Client: The target is the FAD assembly factor SdhE from Pseudomonadota: MPQEIDPQARRRRVQYRANHRGTKEMDILLGRFADATLEQMTAGELVLFEQMLALPDPQLDGWIRGDQPPEIFADLIERIRAFHRF

My starting nanobody, numbered sequentially along the chain, is: QVQLVESGGGLVQAGDSLRVSCAGSGFTGPPVRMGWFRQAPGKEREFVASIGILGLIYYADSVRGRFTISRDNAESMMYLQMNSLKPEDTAVYYCAAYERFAPSARNAAYFAYWGQGTQVTVSS

Structure prediction before any mutation:
């Protein structure tokens, strides 16, 4: 069942998932970006970010560090890279 | 407000090269993605190429290897170098841009700003 109609609950869930990756480096890469940007995201942006956060961290780390991301995440990855100056 | 203005269109022979440009103004910062779309007479507008704020590029299959997109964020410019032109490349070429990240690098529905278009005609 689709869980989320309440955007604030989705925002809190996404913020939690971005900040609880299990390593300090990934918490910094994803969590600090989320902390700085989540309040400004549209509902569509939040859904996209949540979808990306469900993927394995080694894959996300590779995309953030320079690997070619899939098209669906291209803009989001570039924004994360820009945030961290990669 | 935001404006996008294309230039550099014209009439060329098949096999020739042509460079079209897009000048942007009125943005508060560099757009997240800029792109080129084209529309031939009687056809729907189609994606040609797009380029993200840090240079991540996507091309339509029909132009890959022949066209090169680039952007200059400092000058608010985007370019499309078109080599090995074919009559089927004949179209009005539109510059487009958006400022919010999207789940697609090629879907016209996400592009908020559009230019007036520049005509490219390739004769055989």
């Amino acid at each position: 069942m689709p869980q989320e109609i309440d955007p604030q609950a989705r925002r809190r869930r996404v913020q939690y998932r971005a900040n609880h990756r299990g390593t300090k480096e990934m918490d910094i890469l994803l969590g600090r970006f989320a902390d700085a940007t989540l309040e400004q995201m549209t509902a569509g942006e939040l859904v996209l970010f949540e979808q990306m956060l469900a993927l394995p961290d080694p894959q996300l780390d590779g995309w953030i560090r320079g690997d070619q991301p899939p098209e669906i995440f291209a803009d989001l990855i570039e924004r994360i890279r820009a945030f961290h100056r990669f | 407000q935001v404006q996008l203005v294309e230039s550099g269109g014209g009439l060329v022979q098949a096999g020739d090269s042509l460079r079209v440009s897009c000048a942007g103004s009125g943005f508060t910062g560099p757009p997240v993605r800029m792109g080129w779309f084209r529309q031939a007479p009687g056809k729907e507008r189609e994606f040609v190429a797009s380029i993200g704020i840090l240079g991540l590029i996507y091309y339509a299959d029909s132009v890959r290897g022949r066209f090169t997109i680039s952007r200059d964020n400092a000058e608010s410019m985007m370019y499309l170098q078109m080599n090995s032109l074919k009559p089927e490349d004949t179209a009005v070429y539109y510059c487009a841009a958006y400022e919010r990240f999207a789940p697609s690098a090629r879907n016209a529905a996400y592009f908020a700003y559009w230019g007036q278009g520049t005509q490219v005609t390739v004769s055989s």

Consultant: Every structure and binding outcome here is a computed prediction, not a measurement.

Client: What happens if the binder takes Leu56 to His and Phe101 to Arg?

Consultant: The modelled interface deteriorates sharply, with no reliable pose. Leu56 in CDR2 lies against target Pro69, Ala74 and Glu78, and Phe101 in CDR3 against target Met41, Leu48 and Leu76, among others. Polar replacements probably suit these largely nonpolar contacts poorly, though either could be responsible.

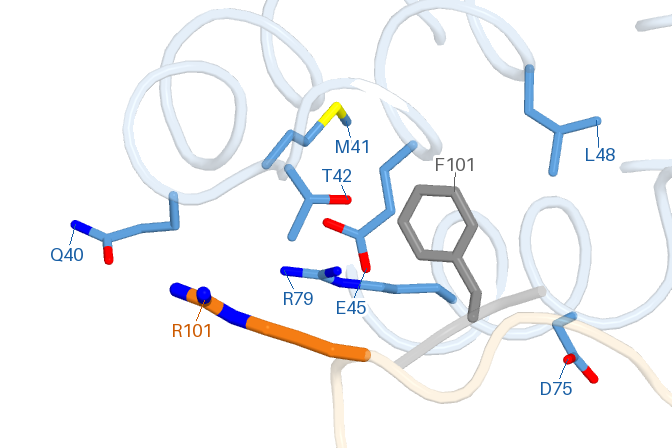
Phe101 to Arg, overlaid on the earlier pose near target Met41, Glu45 and Leu48, with the old side chain gray, the new orange and target residues blue. The close-ups each come from a single predicted structure, whose polar contacts are dashed; the text goes by what most predictions agree on, which may be fewer bonds.

Client: And Leu56 to Phe with Pro103 to Arg?

Consultant: Again the modelled interface deteriorates greatly, and the binder's placement is uncertain. Phenylalanine stays hydrophobic but is bulkier, while arginine puts a charge where Pro103 touches target Leu48. The starting design stands.

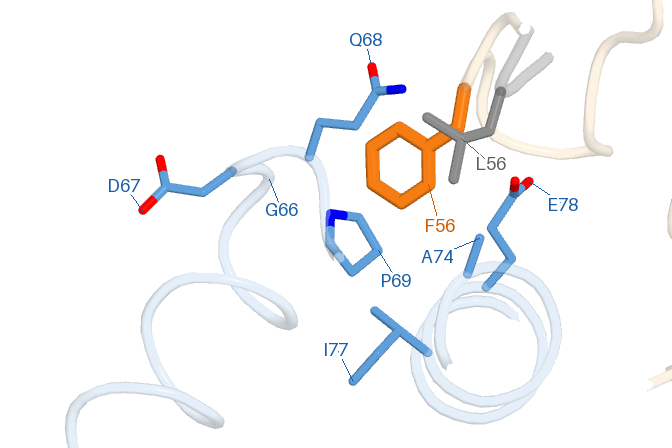
Leu56 to Phe, near target Pro69, Ala74 and Glu78.

Client: What about Gly52 to Asp and Ala105 to Tyr?

Consultant: The modelled interface deteriorates badly, leaving no dependable pose. Gly52 only grazes target Glu78, which might repel an aspartate. Ala105 rests against target Glu71, where a large ring may not fit.

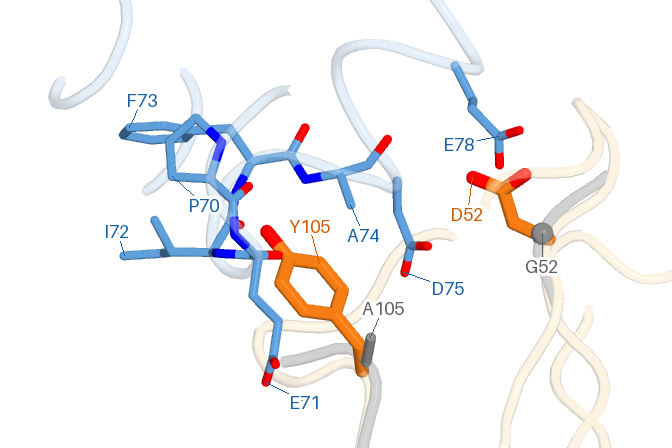
Ala105 to Tyr and Gly52 to Asp, overlaid on the earlier pose near target Glu71 and Glu78.

Client: Suppose we take Leu54 to Ser and Phe101 to Leu.

Consultant: The modelled interface is essentially unchanged, so the starting design stays. Ser54 gives up target Ala82 but adds a hydrogen bond to target Glu78. Leu101 loses target Met41 and Leu48, keeps Leu76, and gains a backbone hydrogen bond to Glu45. New polar contacts may offset the lost packing.

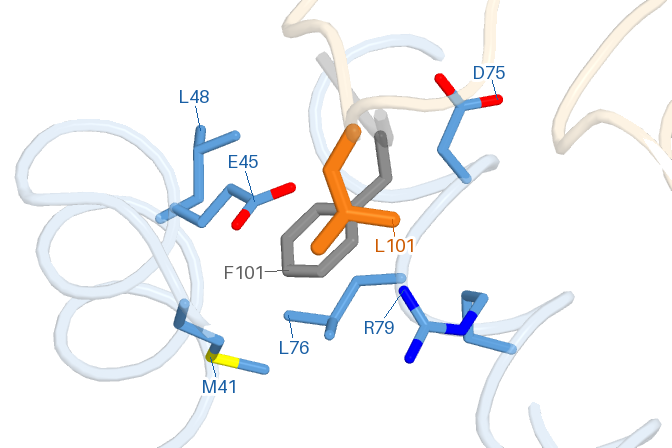
Phe101 to Leu, among target Met41, Glu45, Leu48 and Leu76.

Client: How do Leu56 to Arg, Tyr98 to Arg and Phe101 to Ile fare?

Consultant: The modelled interface improves, making this the best design so far. Arg98 replaces tyrosine's hydrogen bond to target Asp75 with a salt bridge. Ile101 loses target Met41 but retains Leu48 and Leu76, and its backbone bonds to Glu45. Arg56 loses target Ala74. Pairing opposite charges at Asp75 plausibly helps, but no mutation is isolated. All three carry forward.

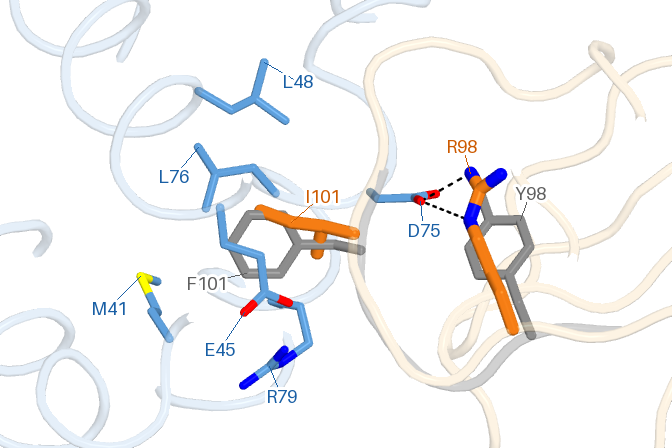
Phe101 to Ile and Tyr98 to Arg, near target Leu48, Asp75 and Leu76.

Client: From there, what about Arg56 to Leu and Ala102 to Lys?

Consultant: This variant improves the modelled interface further and becomes the best design so far. Leu56 recovers target Ala74, and binder Tyr58 regains its original hydrogen bond to the backbone of target Pro69, although Ile101 slips off target Leu48. Lys102 keeps alanine's backbone bond to target Asp75. Its charge may complement this acidic surface, but no salt bridge appears.

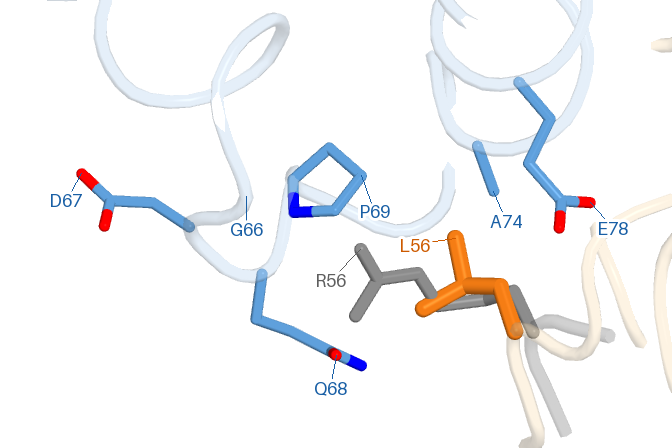
Arg56 to Leu, near target Pro69, Ala74 and Glu78.

Client: What do Tyr58 to Phe and Arg106 to Asn do?

Consultant: They make the modelled interface deteriorate. Phe58 still lies against target Glu71 and Ala74, but lacks the hydroxyl that bonded to Pro69. At the binder's position 106, a salt bridge to target Glu71 becomes a neutral hydrogen bond. Either loss could matter, and neither mutation is kept.

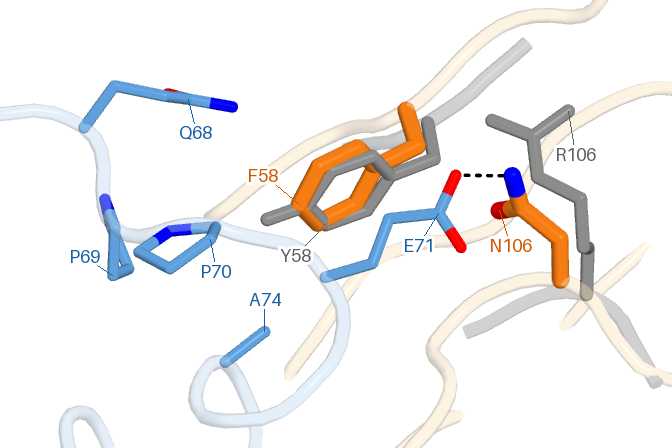
Tyr58 to Phe and Arg106 to Asn, near target Pro69, Glu71 and Ala74.

Client: And Gly52 to Leu with Lys102 to Asn?

Consultant: The modelled interface deteriorates severely, with no trustworthy pose. Leucine may crowd the space glycine leaves near target Glu78, and Asn102 removes a positive charge near target Asp75. These remain guesses without a pose.

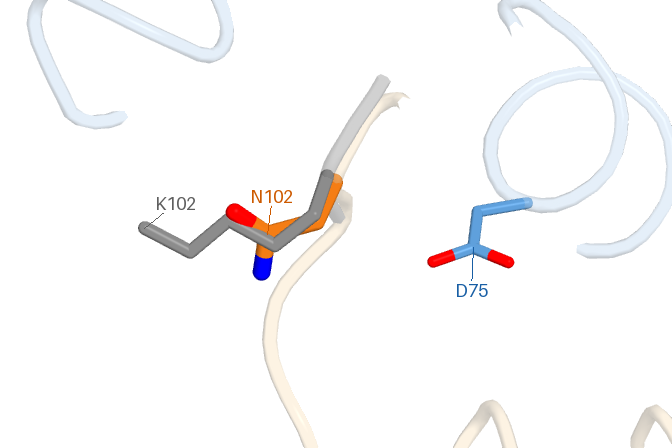
Lys102 to Asn, beside target Asp75.

Client: How about Leu56 to Thr, Arg100 to Ile and Pro103 to Leu?

Consultant: A large deterioration of the modelled interface follows, and no convincing pose emerges. Isoleucine cannot reproduce Arg100's salt bridge to target Glu45 or its hydrogen bond to the Gln40 backbone. Thr56 offers less nonpolar surface, and replacing Pro103, which touches target Leu48 and Ile72, may loosen CDR3.

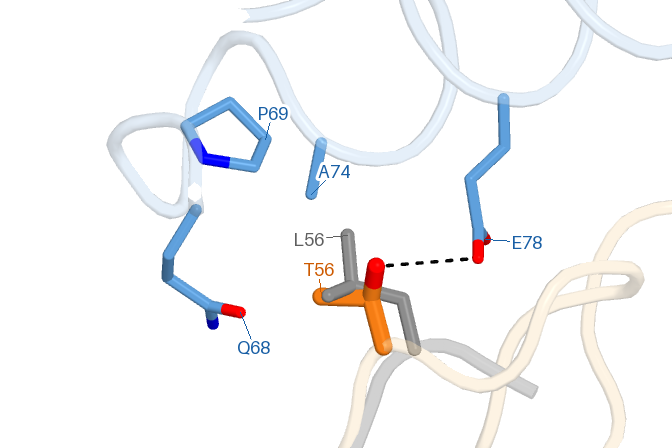
Leu56 to Thr, near target Pro69, Ala74 and Glu78.

Client: What comes of Val32 to Thr and Leu54 to Glu?

Consultant: The modelled interface improves, and both mutations join the best design so far. In CDR1, Thr32 keeps valine's contact with target Asp75 and adds packing and a hydrogen bond with Arg79. Glu54 preserves leucine's packing along target Glu78, Arg81, Ala82 and Arg85, while forming a salt bridge to Arg85. Both seem to suit this basic stretch of helix, even though binder Ile53 and Tyr58 lose hydrogen bonds.

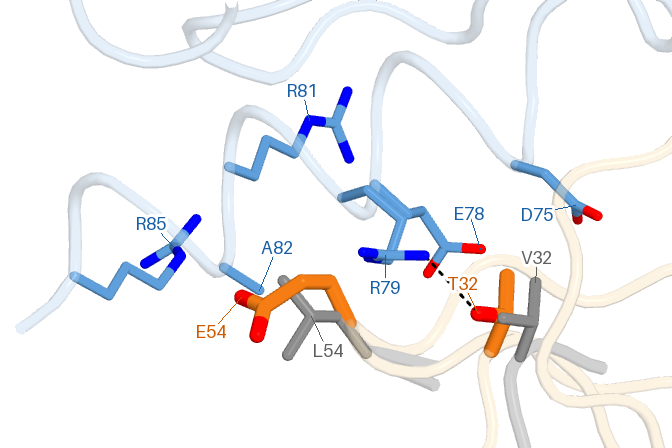
Leu54 to Glu and Val32 to Thr, near target Arg79, Arg81 and Arg85.

Client: What about Ile53 to Phe and Arg98 to Asp?

Consultant: Here the modelled interface deteriorates. Asp98 loses the salt bridge to target Asp75 and finds no stable partner, as expected of like charges. Phe53 keeps target Ala82 and trades packing on Glu78 for a backbone bond. Salt bridges from binder Arg33 to target Glu78 and binder Glu54 to target Arg85 also vanish.

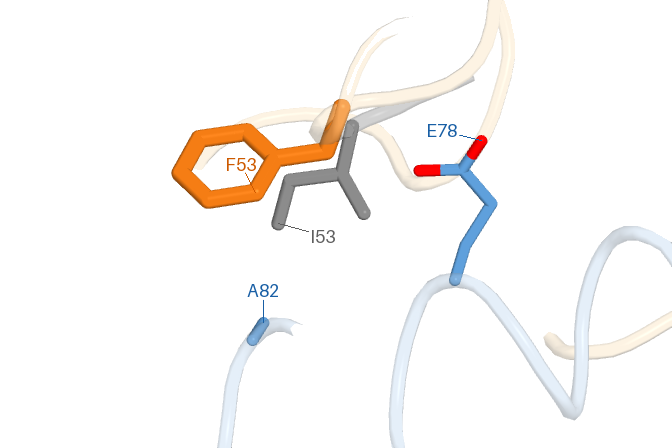
Ile53 to Phe, beside target Glu78 and Ala82.

Client: And Gly52 to Glu with Ala105 to Ser?

Consultant: The modelled interface deteriorates steeply, without a credible pose. Serine is a modest change where Ala105 touches and backbone-bonds to target Glu71. I suspect Glu52 more, since it brings bulk and negative charge near target Glu78, but the pair cannot be separated.

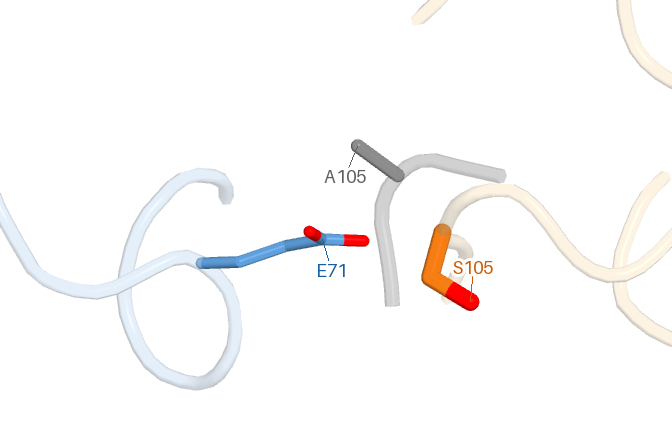
Ala105 to Ser, overlaid on the earlier pose beside target Glu71.

Client: What if we take Arg100 to His and Ile101 to Thr?

Consultant: That makes the modelled interface deteriorate greatly. His100 loses arginine's links to target Gln40 and Glu45 and only brushes Asp75. Thr101 gains a hydrogen bond to target Arg79 but loses Leu76 and the backbone bond to Glu45. CDR3 seems to need both a long, charged side chain and a hydrophobic one here.

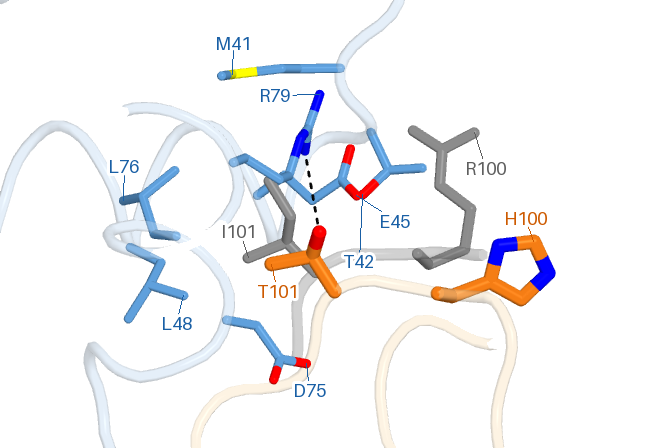
Ile101 to Thr and Arg100 to His, near target Glu45, Leu76 and Arg79.

Client: How do Glu99 to Gln, Ile101 to Phe and Lys102 to Ala fare?

Consultant: The modelled interface deteriorates. Gln99 turns a glancing contact with target Arg79 into a backbone hydrogen bond, Phe101 reaches target Met41 and Leu48 again, and Ala102 keeps the backbone bond to target Asp75. Binder Ser104 loses a hydrogen bond to target Glu71, but contacts mostly grow, so they do not explain the result well.

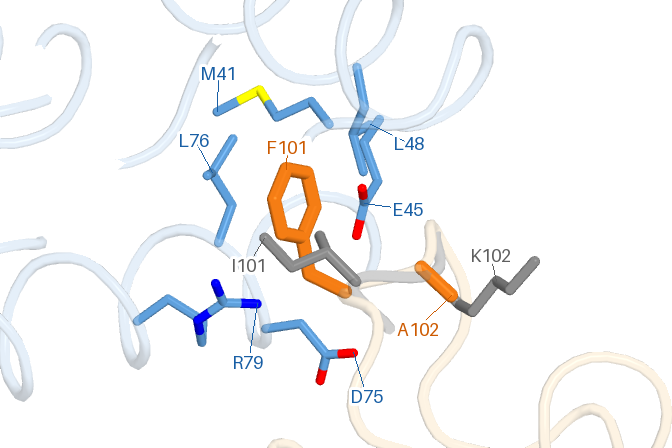
Ile101 to Phe and Lys102 to Ala, near target Met41, Leu48 and Asp75.

Client: What about Arg33 to Lys and Tyr58 to Arg?

Consultant: The modelled interface deteriorates drastically, and the pose becomes unreliable. Arg33 bridges target Asp75 and Glu78, which lysine's single amino group may struggle to do. Arg58 also removes the ring lying against target Glu71 and Ala74.

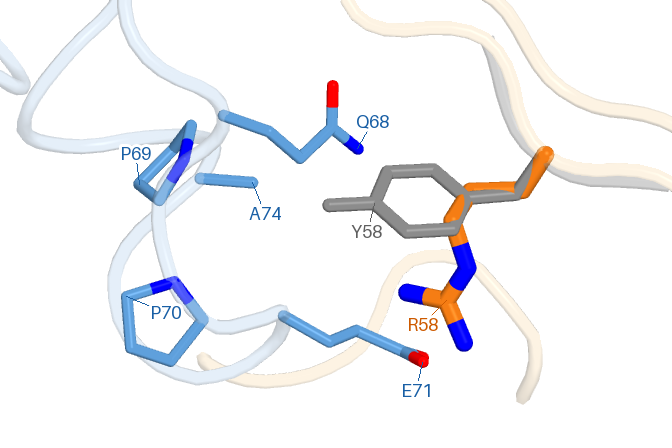
Tyr58 to Arg, overlaid on the earlier pose near target Glu71 and Ala74.

Client: And Thr32 to Val with Pro103 to Ala?

Consultant: With this pair the modelled interface deteriorates. Val32 still touches target Asp75 and Arg79 but cannot make threonine's hydrogen bond. Ala103 keeps target Ile72 and adds Leu48, so any cost there may come from a more flexible loop.

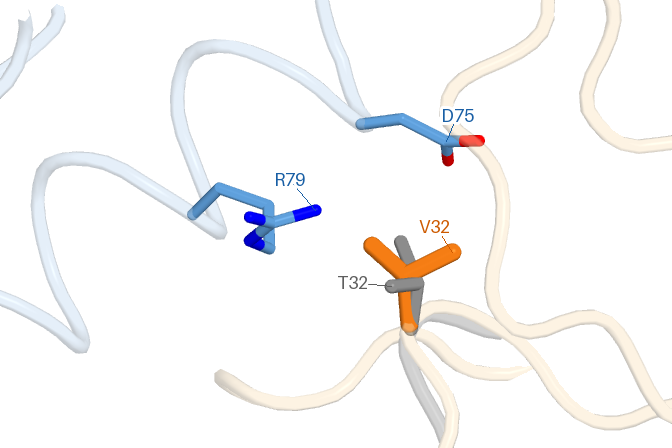
Thr32 to Val, beside target Asp75 and Arg79.

Client: What happens with Gly52 to Pro, Ile53 to Leu and Leu56 to Tyr?

Consultant: The modelled interface deteriorates heavily. Pro52 now presses on target Glu78, Leu53 loses Glu78 and Ala82, and Tyr56 leaves Pro69, Ala74 and Glu78 for Gln68. Binder Glu54 also comes away from target Glu78 and Arg81, suggesting that CDR2 is displaced.

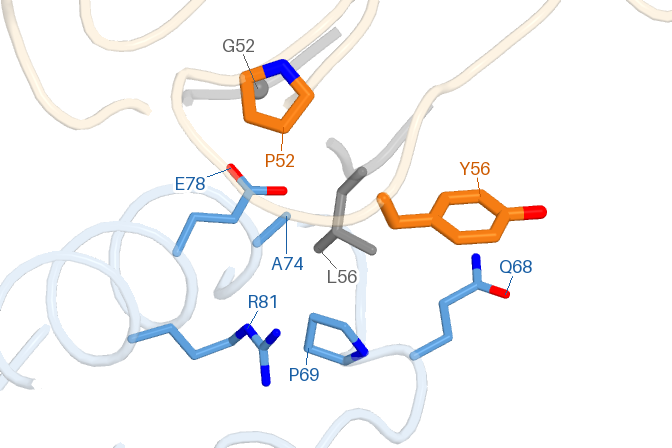
Leu56 to Tyr and Gly52 to Pro, near target Gln68, Pro69 and Glu78.

Client: How about Tyr58 to Phe, Ile101 to Phe and Pro103 to Phe?

Consultant: The modelled interface deteriorates by a wide margin. Phe58 keeps tyrosine's packing, Phe101 gains target Met41 and Leu48 but loses Arg79, and Phe103 moves from target Ile72 to Leu48. Two nearby rings may strain CDR3, though the contacts alone hardly explain so large a drop.

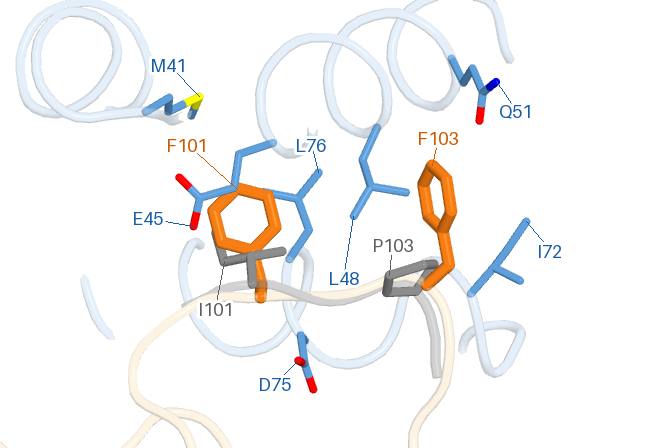
Ile101 to Phe and Pro103 to Phe, near target Met41, Leu48 and Ile72.

Client: Which design is best overall?

Consultant: The one carrying Val32 to Thr, Leu54 to Glu, Tyr98 to Arg, Phe101 to Ile and Ala102 to Lys. Its modelled interface is confidently predicted and greatly improves on the start.

Its sequence is: QVQLVESGGGLVQAGDSLRVSCAGSGFTGPPTRMGWFRQAPGKEREFVASIGIEGLIYYADSVRGRFTISRDNAESMMYLQMNSLKPEDTAVYYCAARERIKPSARNAAYFAYWGQGTQVTVSS

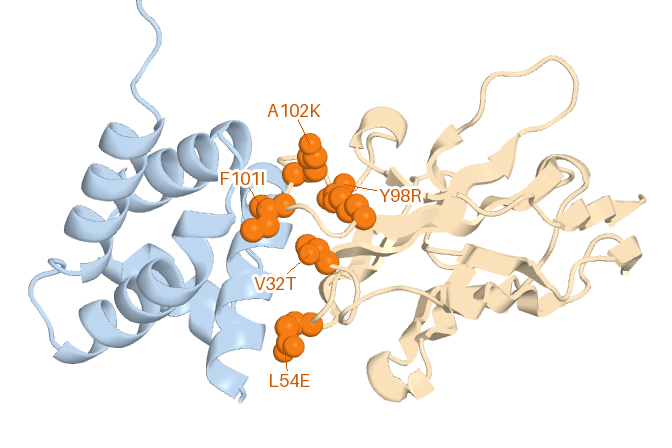
The final complex, with the target pale blue, the binder pale orange and side chains that differ from the start as orange spheres.

Client: So what does this target want from a binder?

Consultant: The predictions favor positive charges facing its acidic residues: binder Arg33 at target Asp75 and Glu78, Arg98 at Asp75, Arg100 at Glu45 and Arg106 at Glu71, with Lys102 near Asp75. Toward the target's basic residues, they favor binder Thr32 at Arg79 and Glu54 at Arg85.

For packing, they favor binder Ile101 against target Leu76, Leu56 against Pro69 and Ala74, Tyr58 against Glu71 and Ala74, and Ile53 against Ala82. The CDR2 backbone should stay within hydrogen-bonding reach of target Glu78.

They discourage replacing the binder's Gly52 or Pro103, placing an acid at 98, a polar residue at 101 or a ring at 56, and giving up its interface arginines. Since mutations always come in groups, these preferences are inferences, and more contacts do not necessarily mean better predicted binding.